Student: The target is a Streptomyces protein of peptidase inhibitor family I36: MRSAYSWAVAAASIAATALTAAPAAPAESAARSFERCPAGHFCLFDGYDGSGLMASFRQGSPNLAGQSMDNRASSLAHNVPDTVWCVYEGRNYTGDYFRVYPGAAGPLSELDNAISSVRRGECSP

The starting binder is a nanobody: QLQLVESGGGLVQAGGSMRLSCAASGTISRLLVGWHRQAPGKQRELVARILLFFTSYDDSVKGRFTISRDNTKNTVYLQMNSLKVEDTAVYYCAAAFSKDIVPPPPPFDYWGQGTQVTVSS

Co-folded model of the target and the binder:
Amino acid sequence: MRSAYSWAVAAASIAATALTAAPAAPAESAARSFERCPAGHFCLFDGYDGSGLMASFRQGSPNLAGQSMDNRASSLAHNVPDTVWCVYEGRNYTGDYFRVYPGAAGPLSELDNAISSVRRGECSP
Amino acid sequence: QLQLVESGGGLVQAGGSMRLSCAASGTISRLLVGWHRQAPGKQRELVARILLFFTSYDDSVKGRFTISRDNTKNTVYLQMNSLKVEDTAVYYCAAAFSKDIVPPPPPFDYWGQGTQVTVSS
């Protein structure tokens, strides 16, 4: 089902050749999708381009099942200034890990289905 | 010891395209891999890097160069499009063990021998 938005706009319409304002949004979806991660948050997404279900965190989670993101995260965005975050393959901050620096955004392909916990700050060995 | 061998360099006219390959002697799927270049009389500079699928590029090549990886072949590529005379350099593949997604560039531990790219006007 499509939203009422586009149809109502079409009806307004002839002068709505000013509808040209609307068409640009889809072409930049990847950059804009990651932008929905709020300032001060670390975000995980179930789409590869920052699309789909988003879970956002200020401190982290020892078990991503609590955010319906366990084995579902396919991309991330790190919008917390000056703070390293850690993504772990095991629950409770265990297993292999990677440090994510502020400003990182992108797909998790080889970590897809692999991330089970995240936290701000310390990354254990 | 990980060994890296570059190939694919040569002569190309400005506006042309070229693809460099970096074949590794072992698994590179979770390694940081970077392409560097050194023009005559200049310092070696990082051009592009990849860790997992996170990439970053020097501003001078952004939008023209693409780094990618084929884990089944243990090979990293640099696709270079819209080449300019100033892209002329020896290109080096380098790798490091890193757990850091999008850090400031670290020192790289393993280096290839380099492949010459010459862009003629």

How does it sit on the target?

Tutor: It has no reliably predicted placement, so its contacts are unknown. All structures and binding effects here are computed rather than measured. Numbering runs sequentially along each chain, not by an antibody scheme. Each trial modifies the best design so far, called the reference, and is compared with it.

Student: Is binding preserved with Phe53 to Tyr and Phe54 to Arg, in the binder's CDR2 loop?

Tutor: No, predicted binding is reduced, and the placement stays uncertain. Both substitutions add polarity, but there are no dependable contacts to explain the loss.

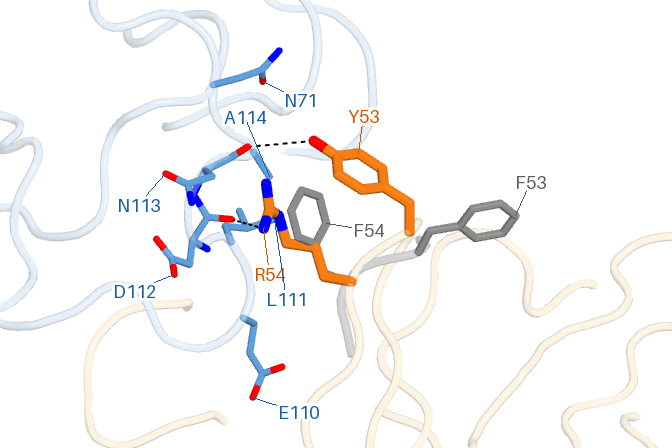
Phe53 to Tyr and Phe54 to Arg are overlaid near target Glu110, Leu111 and Asp112, with old side chains gray, new ones orange and target residues blue. Throughout, dashed lines are the polar contacts of just the one model drawn; some don't hold up in repeat predictions, and the text doesn't count them.

Student: I'm thinking about Arg30 to Lys in CDR1 with Ile101 to Leu in CDR3. Worth it?

Tutor: Probably not; binding is predicted to fall. The substitutions conserve positive charge and hydrophobicity respectively, and without a settled pose the cause is unclear.

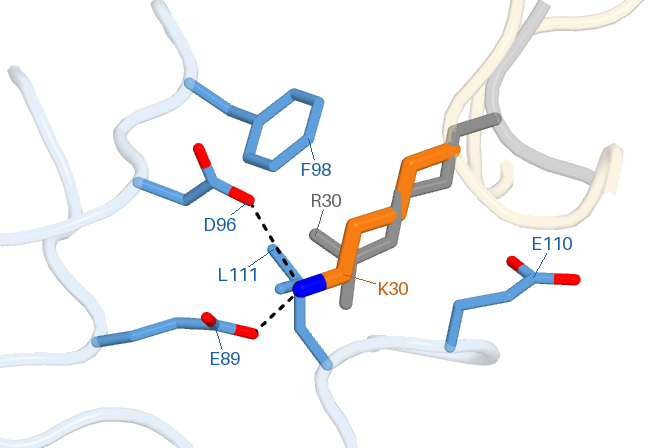
Arg30 to Lys is shown with target Glu89, Asp96 and Phe98.

Student: Would Phe53 to Thr with Ile101 to Gln compromise the binder's hold?

Tutor: Yes, a weaker hold is expected. Two hydrophobic side chains become polar, but this variant cannot be placed reliably either.

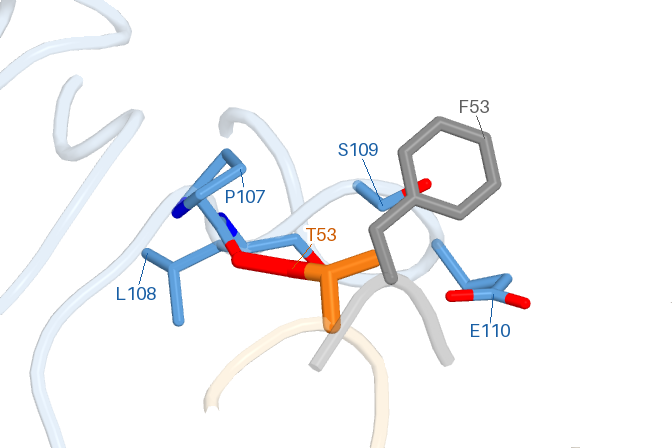
Phe53 to Thr appears beside target Pro107 through Glu110.

Student: What is your verdict on Asp100 to Leu with Ile101 to Leu, both in CDR3: help, hindrance or neither?

Tutor: A predicted hindrance. The loop loses a negative charge, and again no clear pose offers a reason. The starting design remains the reference.

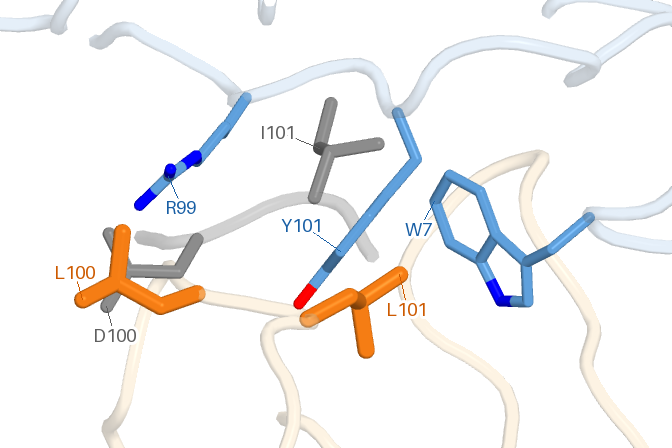
Asp100 to Leu and Ile101 to Leu are overlaid near target Trp7, Arg99 and Tyr101.

Student: Is binding preserved with Phe53 to Gly in CDR2 and Val102 to Leu in CDR3?

Tutor: Preserved and greatly improved, the prediction says, so both enter the reference. The binder now has a credible pose: its Gly53 backbone hydrogen-bonds to target Ser109, and its Leu102 rests against target Ala104. Removing the ring may let CDR2 approach closely, though the leucine could share the credit.

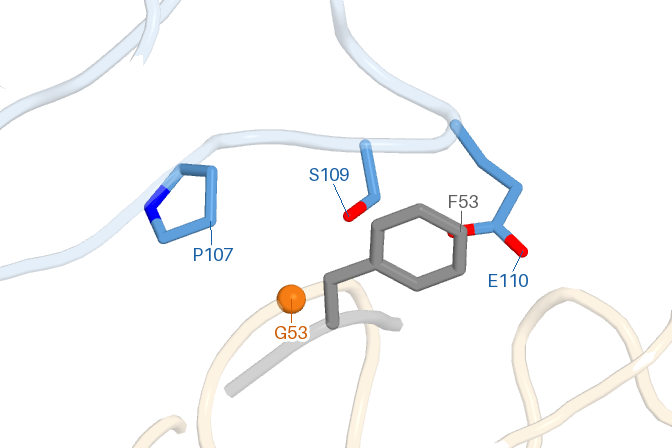
Phe53 to Gly is shown with target Pro107, Ser109 and Glu110.

Student: Are Leu52 to Trp and Ile101 to Met worth making?

Tutor: In CDR2, Leu52 nestles against target Phe98, Glu110 and Leu111. Binder Ile101 touches target Phe98 and Val100, and its backbone hydrogen-bonds to those of target Arg99 and Tyr101. The pair is probably not worth it, as predicted binding falls sharply. The pose becomes uncertain. Tryptophan may be too bulky, or flexible methionine may fit less snugly than isoleucine.

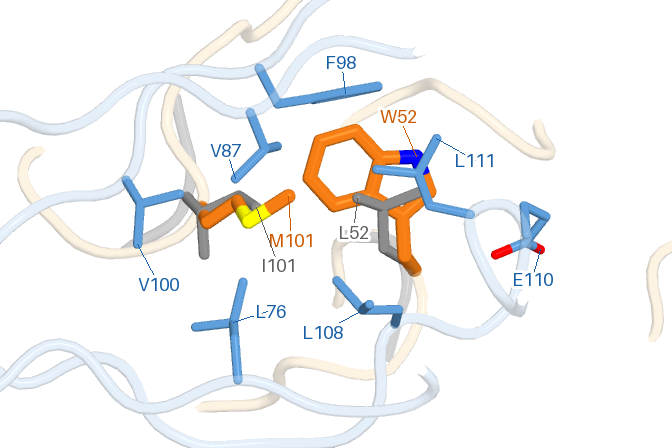
Leu52 to Trp and Ile101 to Met are overlaid near target Phe98, Val100 and Leu111.

Student: Would Arg30 to Asp, with Pro105 to Arg in CDR3, compromise the hold?

Tutor: Binder Arg30 forms salt bridges with target Glu89 and Asp96, lies against Phe98 and hydrogen-bonds to the Glu110 backbone. Binder Pro105 makes no consistent contact. A loss is unlikely; the hold is predicted to tighten greatly, and both substitutions are carried forward. Neither new residue touches the target consistently, although binder Pro104 now meets target Tyr101. Replacing Pro105 might let CDR3 settle differently, but the contacts don't explain so large a gain despite the lost salt bridges.

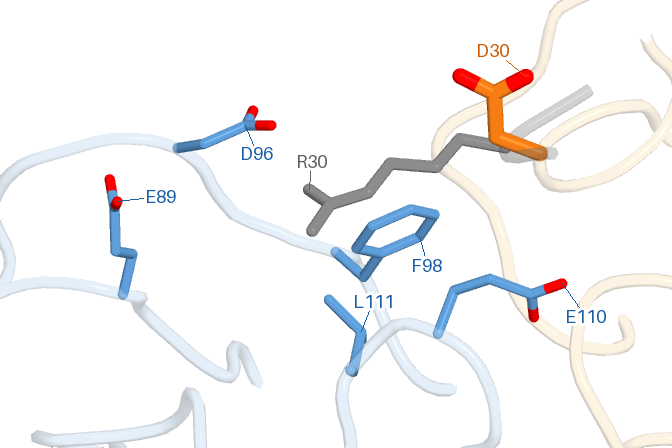
Arg30 to Asp appears with target Glu89, Asp96, Phe98 and Glu110.

Student: Would Gly53 to Phe with Ile101 to Leu help, hinder or do neither?

Tutor: The binder's Gly53 backbone hydrogen-bonds to target Ser109 and the Pro107 backbone, while its Ile101 sits against target Phe98 and Val100. The pair is a large predicted hindrance, leaving no dependable pose. The restored ring may push CDR2 away, and leucine's different branching may also fit poorly.

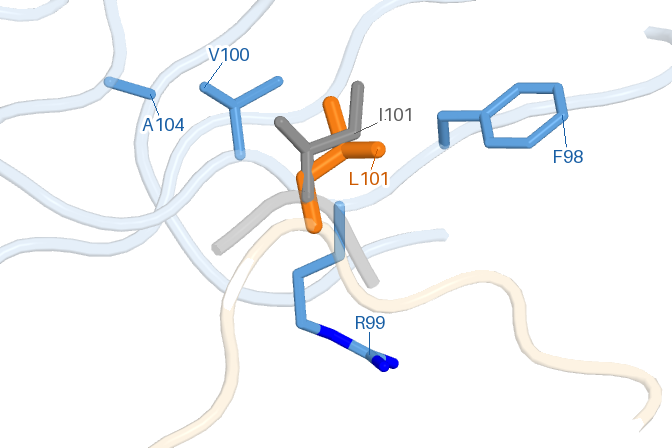
Ile101 to Leu is shown with target Phe98, Arg99, Val100 and Ala104.

Student: Does binding survive Lys99 to Tyr and Pro103 to Ile in CDR3?

Tutor: Binder Lys99 makes a salt bridge with target Asp96 and pairs backbones with target Arg99; binder Pro103 leans on target Tyr101. Predicted binding is much reduced, and the placement becomes unreliable. Tyrosine cannot replace the charge pairing, which is a plausible cause, but losing proline's rigidity could matter too.

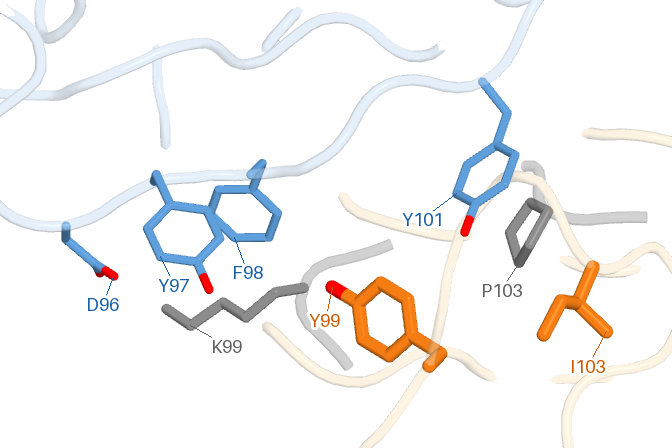
Lys99 to Tyr and Pro103 to Ile are overlaid near target Asp96, Tyr97, Phe98 and Tyr101.

Student: What about Phe54 to Tyr with Asp100 to Thr? Worth it?

Tutor: Binder Phe54 lies against target Leu76 and the stretch from Ala105 to Leu108. Binder Asp100 forms a salt bridge with target Arg99 and touches Tyr101. Probably not worth it: a steep fall in binding is predicted, with no clear pose. The added hydroxyl may suit that largely nonpolar patch poorly, and threonine lacks the charge to pair with arginine.

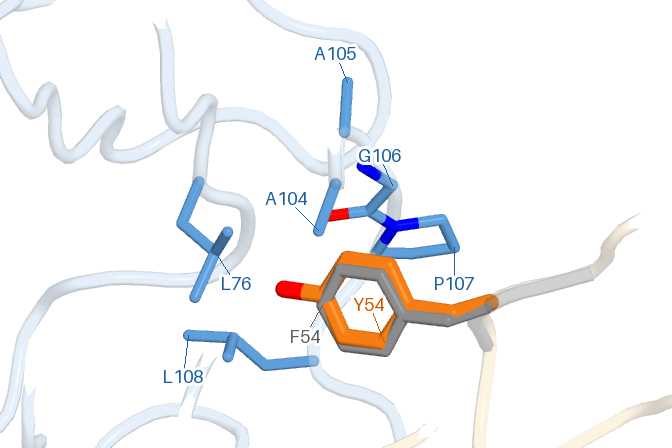
Phe54 to Tyr is overlaid near target Leu76 and Ala104 through Leu108.

Student: Would Ser29 to Lys in CDR1, with Ile101 to Tyr, loosen the hold?

Tutor: Binder Ser29 touches target Glu110, and binder Ile101 lies along the target strand at Phe98 and Val100. Yes, the modelled hold weakens greatly, and the placement is no longer trustworthy. Tyrosine may be too large to let the backbones pair. Lysine near a glutamate sounds attractive, but its own effect cannot be separated here.

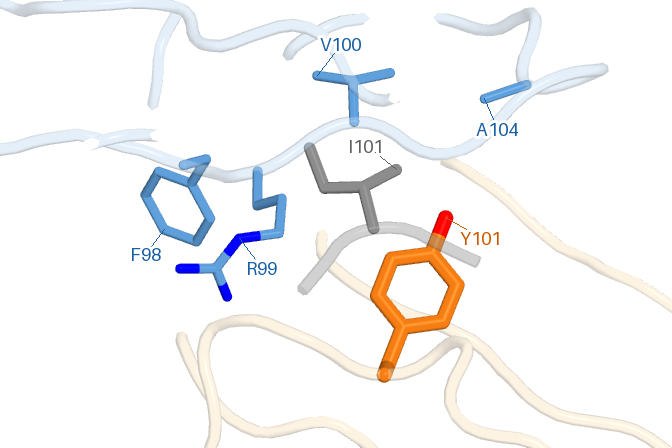
Ile101 to Tyr is overlaid near target Phe98, Arg99 and Val100.

Student: What's your verdict on Leu51 to Ile with Gly53 to Ala, both in CDR2?

Tutor: Binder Leu51 only grazes target Phe98, while Gly53 has its backbone bonds to target Pro107 and Ser109. A major hindrance is predicted. Ile51 still just brushes the ring, but Ala53 presses against target Ser109 without either hydrogen bond, and binder Ser29 loses touch with target Glu110. This suggests that even a methyl group obstructs the close approach, though Ile51 may contribute.

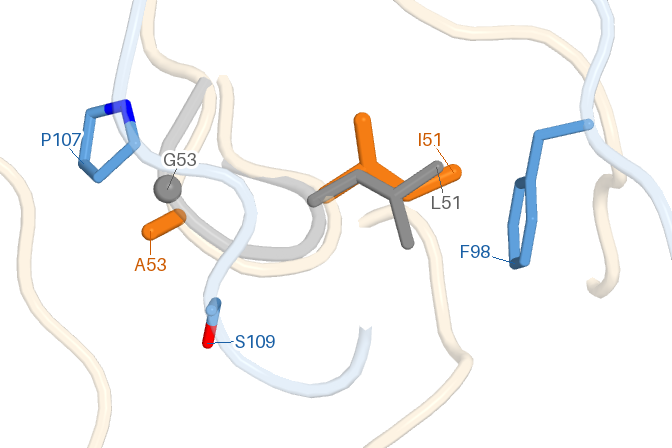
Leu51 to Ile and Gly53 to Ala appear with target Phe98, Pro107 and Ser109.

Student: Is binding preserved with Gly53 to Tyr and Asp100 to Ile?

Tutor: The old residues supply, respectively, the backbone bonds to target Pro107 and Ser109 and the salt bridge to target Arg99. No, computed binding is greatly reduced, and no convincing pose emerges. Crowding in CDR2, the missing charge in CDR3, or both could be responsible.

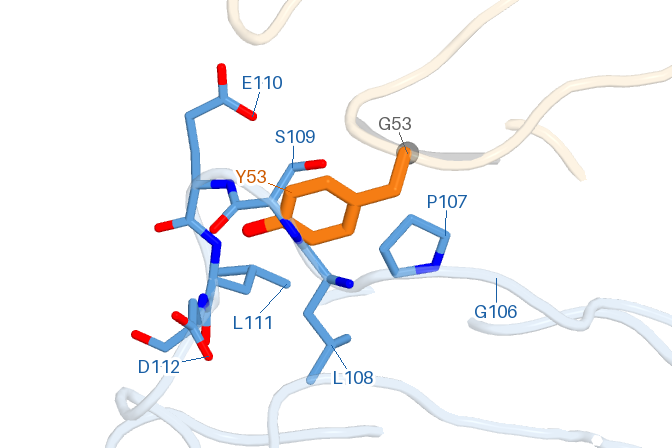
Gly53 to Tyr is overlaid near target Gly106 through Asp112.

Student: Is Gly53 to Ser with Leu102 to Ile worthwhile?

Tutor: Binder Gly53 bonds to target Pro107 and Ser109, and binder Leu102 touches target Ala104. Probably not; binding is predicted to drop steeply. Ile102 keeps its contact, and Ser53 hydrogen-bonds to the target's Pro107 backbone, but the Ser109 bond disappears. Binder Phe54 also loses target Pro107, and binder Ser29 loses target Glu110. Even this small side chain seems to shift CDR2, although a cost from Ile102 remains possible.

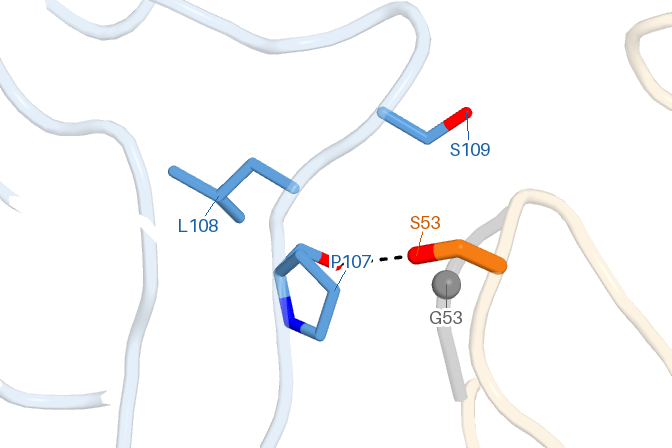
Gly53 to Ser is shown with target Pro107, Leu108 and Ser109.

Student: Would Phe54 to Lys with Ile101 to Leu compromise the hold?

Tutor: Binder Phe54 covers the patch around target Leu76 and Pro107, and binder Ile101 meets target Phe98 and Val100. Yes, the expected hold is far weaker, with the pose left undefined. A charged lysine is probably a poor substitute for a ring on a nonpolar surface, and the leucine may add to the loss.

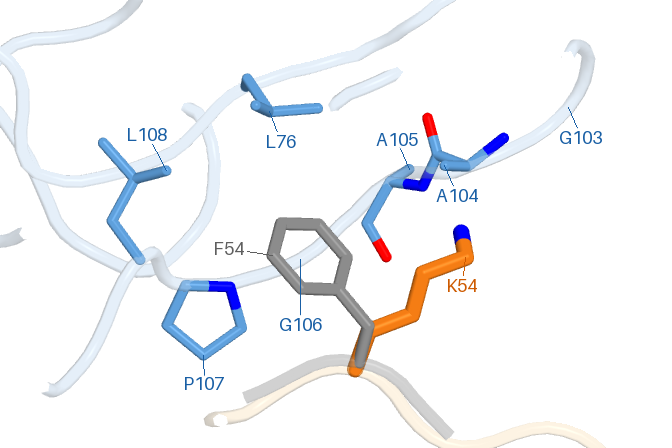
Phe54 to Lys is overlaid near target Leu76 and Gly103 through Leu108.

Student: How would you judge Asp30 to Arg with Pro103 to Arg: help, hindrance or neither?

Tutor: Binder Asp30 has no lasting contact, and binder Pro103 rests on target Tyr101. A help, by prediction, and both join the reference. Arg30 regains its salt bridges to target Glu89 and Asp96 and its bond to the Glu110 backbone, and lies against Phe98 and Glu110. Arg103 keeps the contact with target Tyr101. Binder Leu51 now settles against target Phe98, while binder Ser29 leaves target Glu110. Arginine plausibly suits the acidic patch, so the earlier gain may have come despite Asp30, but neither trial isolates that position.

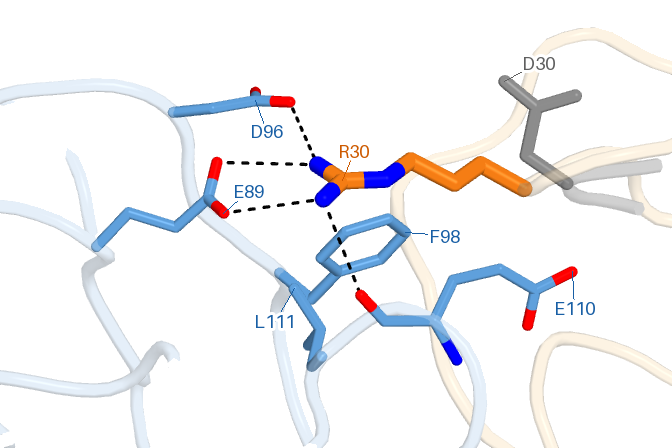
Asp30 to Arg appears with target Glu89, Asp96, Phe98 and Glu110.

Student: Which design ranks best overall?

Tutor: That reference does, with predicted binding far better than the start's: QLQLVESGGGLVQAGGSMRLSCAASGTISRLLVGWHRQAPGKQRELVARILLGFTSYDDSVKGRFTISRDNTKNTVYLQMNSLKVEDTAVYYCAAAFSKDILRPRPPFDYWGQGTQVTVSS

It carries Phe53 to Gly, Val102 to Leu, Pro103 to Arg and Pro105 to Arg, with Arg30 restored, and its interface is modelled with confidence.

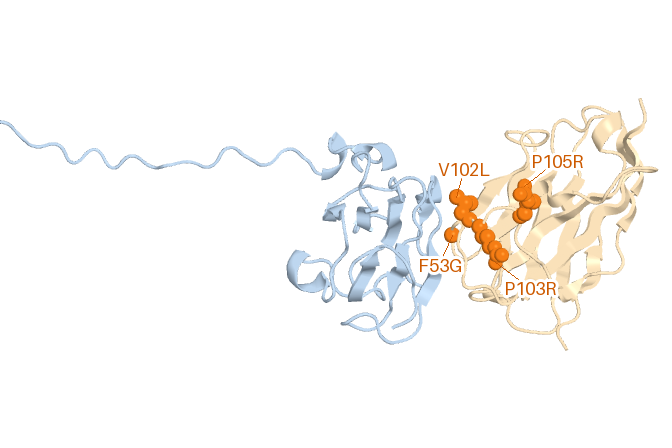
The whole final complex shows the target in pale blue, the binder in pale orange and the side chains that differ from the start as orange spheres.

Student: So what does this target want from a binder?

Tutor: The predictions favor a CDR3 that pairs its backbone with the target's at Arg99 and Tyr101. Along it, positive Lys99 meets target Asp96, negative Asp100 meets target Arg99, and branched, hydrophobic Ile101 fits target Phe98 and Val100. Binder Leu102 covers target Ala104, while binder Arg103 and Pro104 rest on target Tyr101.

In CDR2 they favor aliphatic Leu51 and Leu52 against target Phe98, glycine at 53 for close backbone contact, and nonpolar, aromatic Phe54 by target Leu76. Binder Arg30 complements target Glu89 and Asp96, and the framework's Arg69 and Asn71 engage target Glu110 through a salt bridge and a hydrogen bond.

Because the substitutions come in pairs, individual preferences are inferences. With that caution, the predictions argue against any side chain at binder position 53, extra bulk at 52, added polarity at 54, removing the charges at 99 and 100, and reshaping Ile101.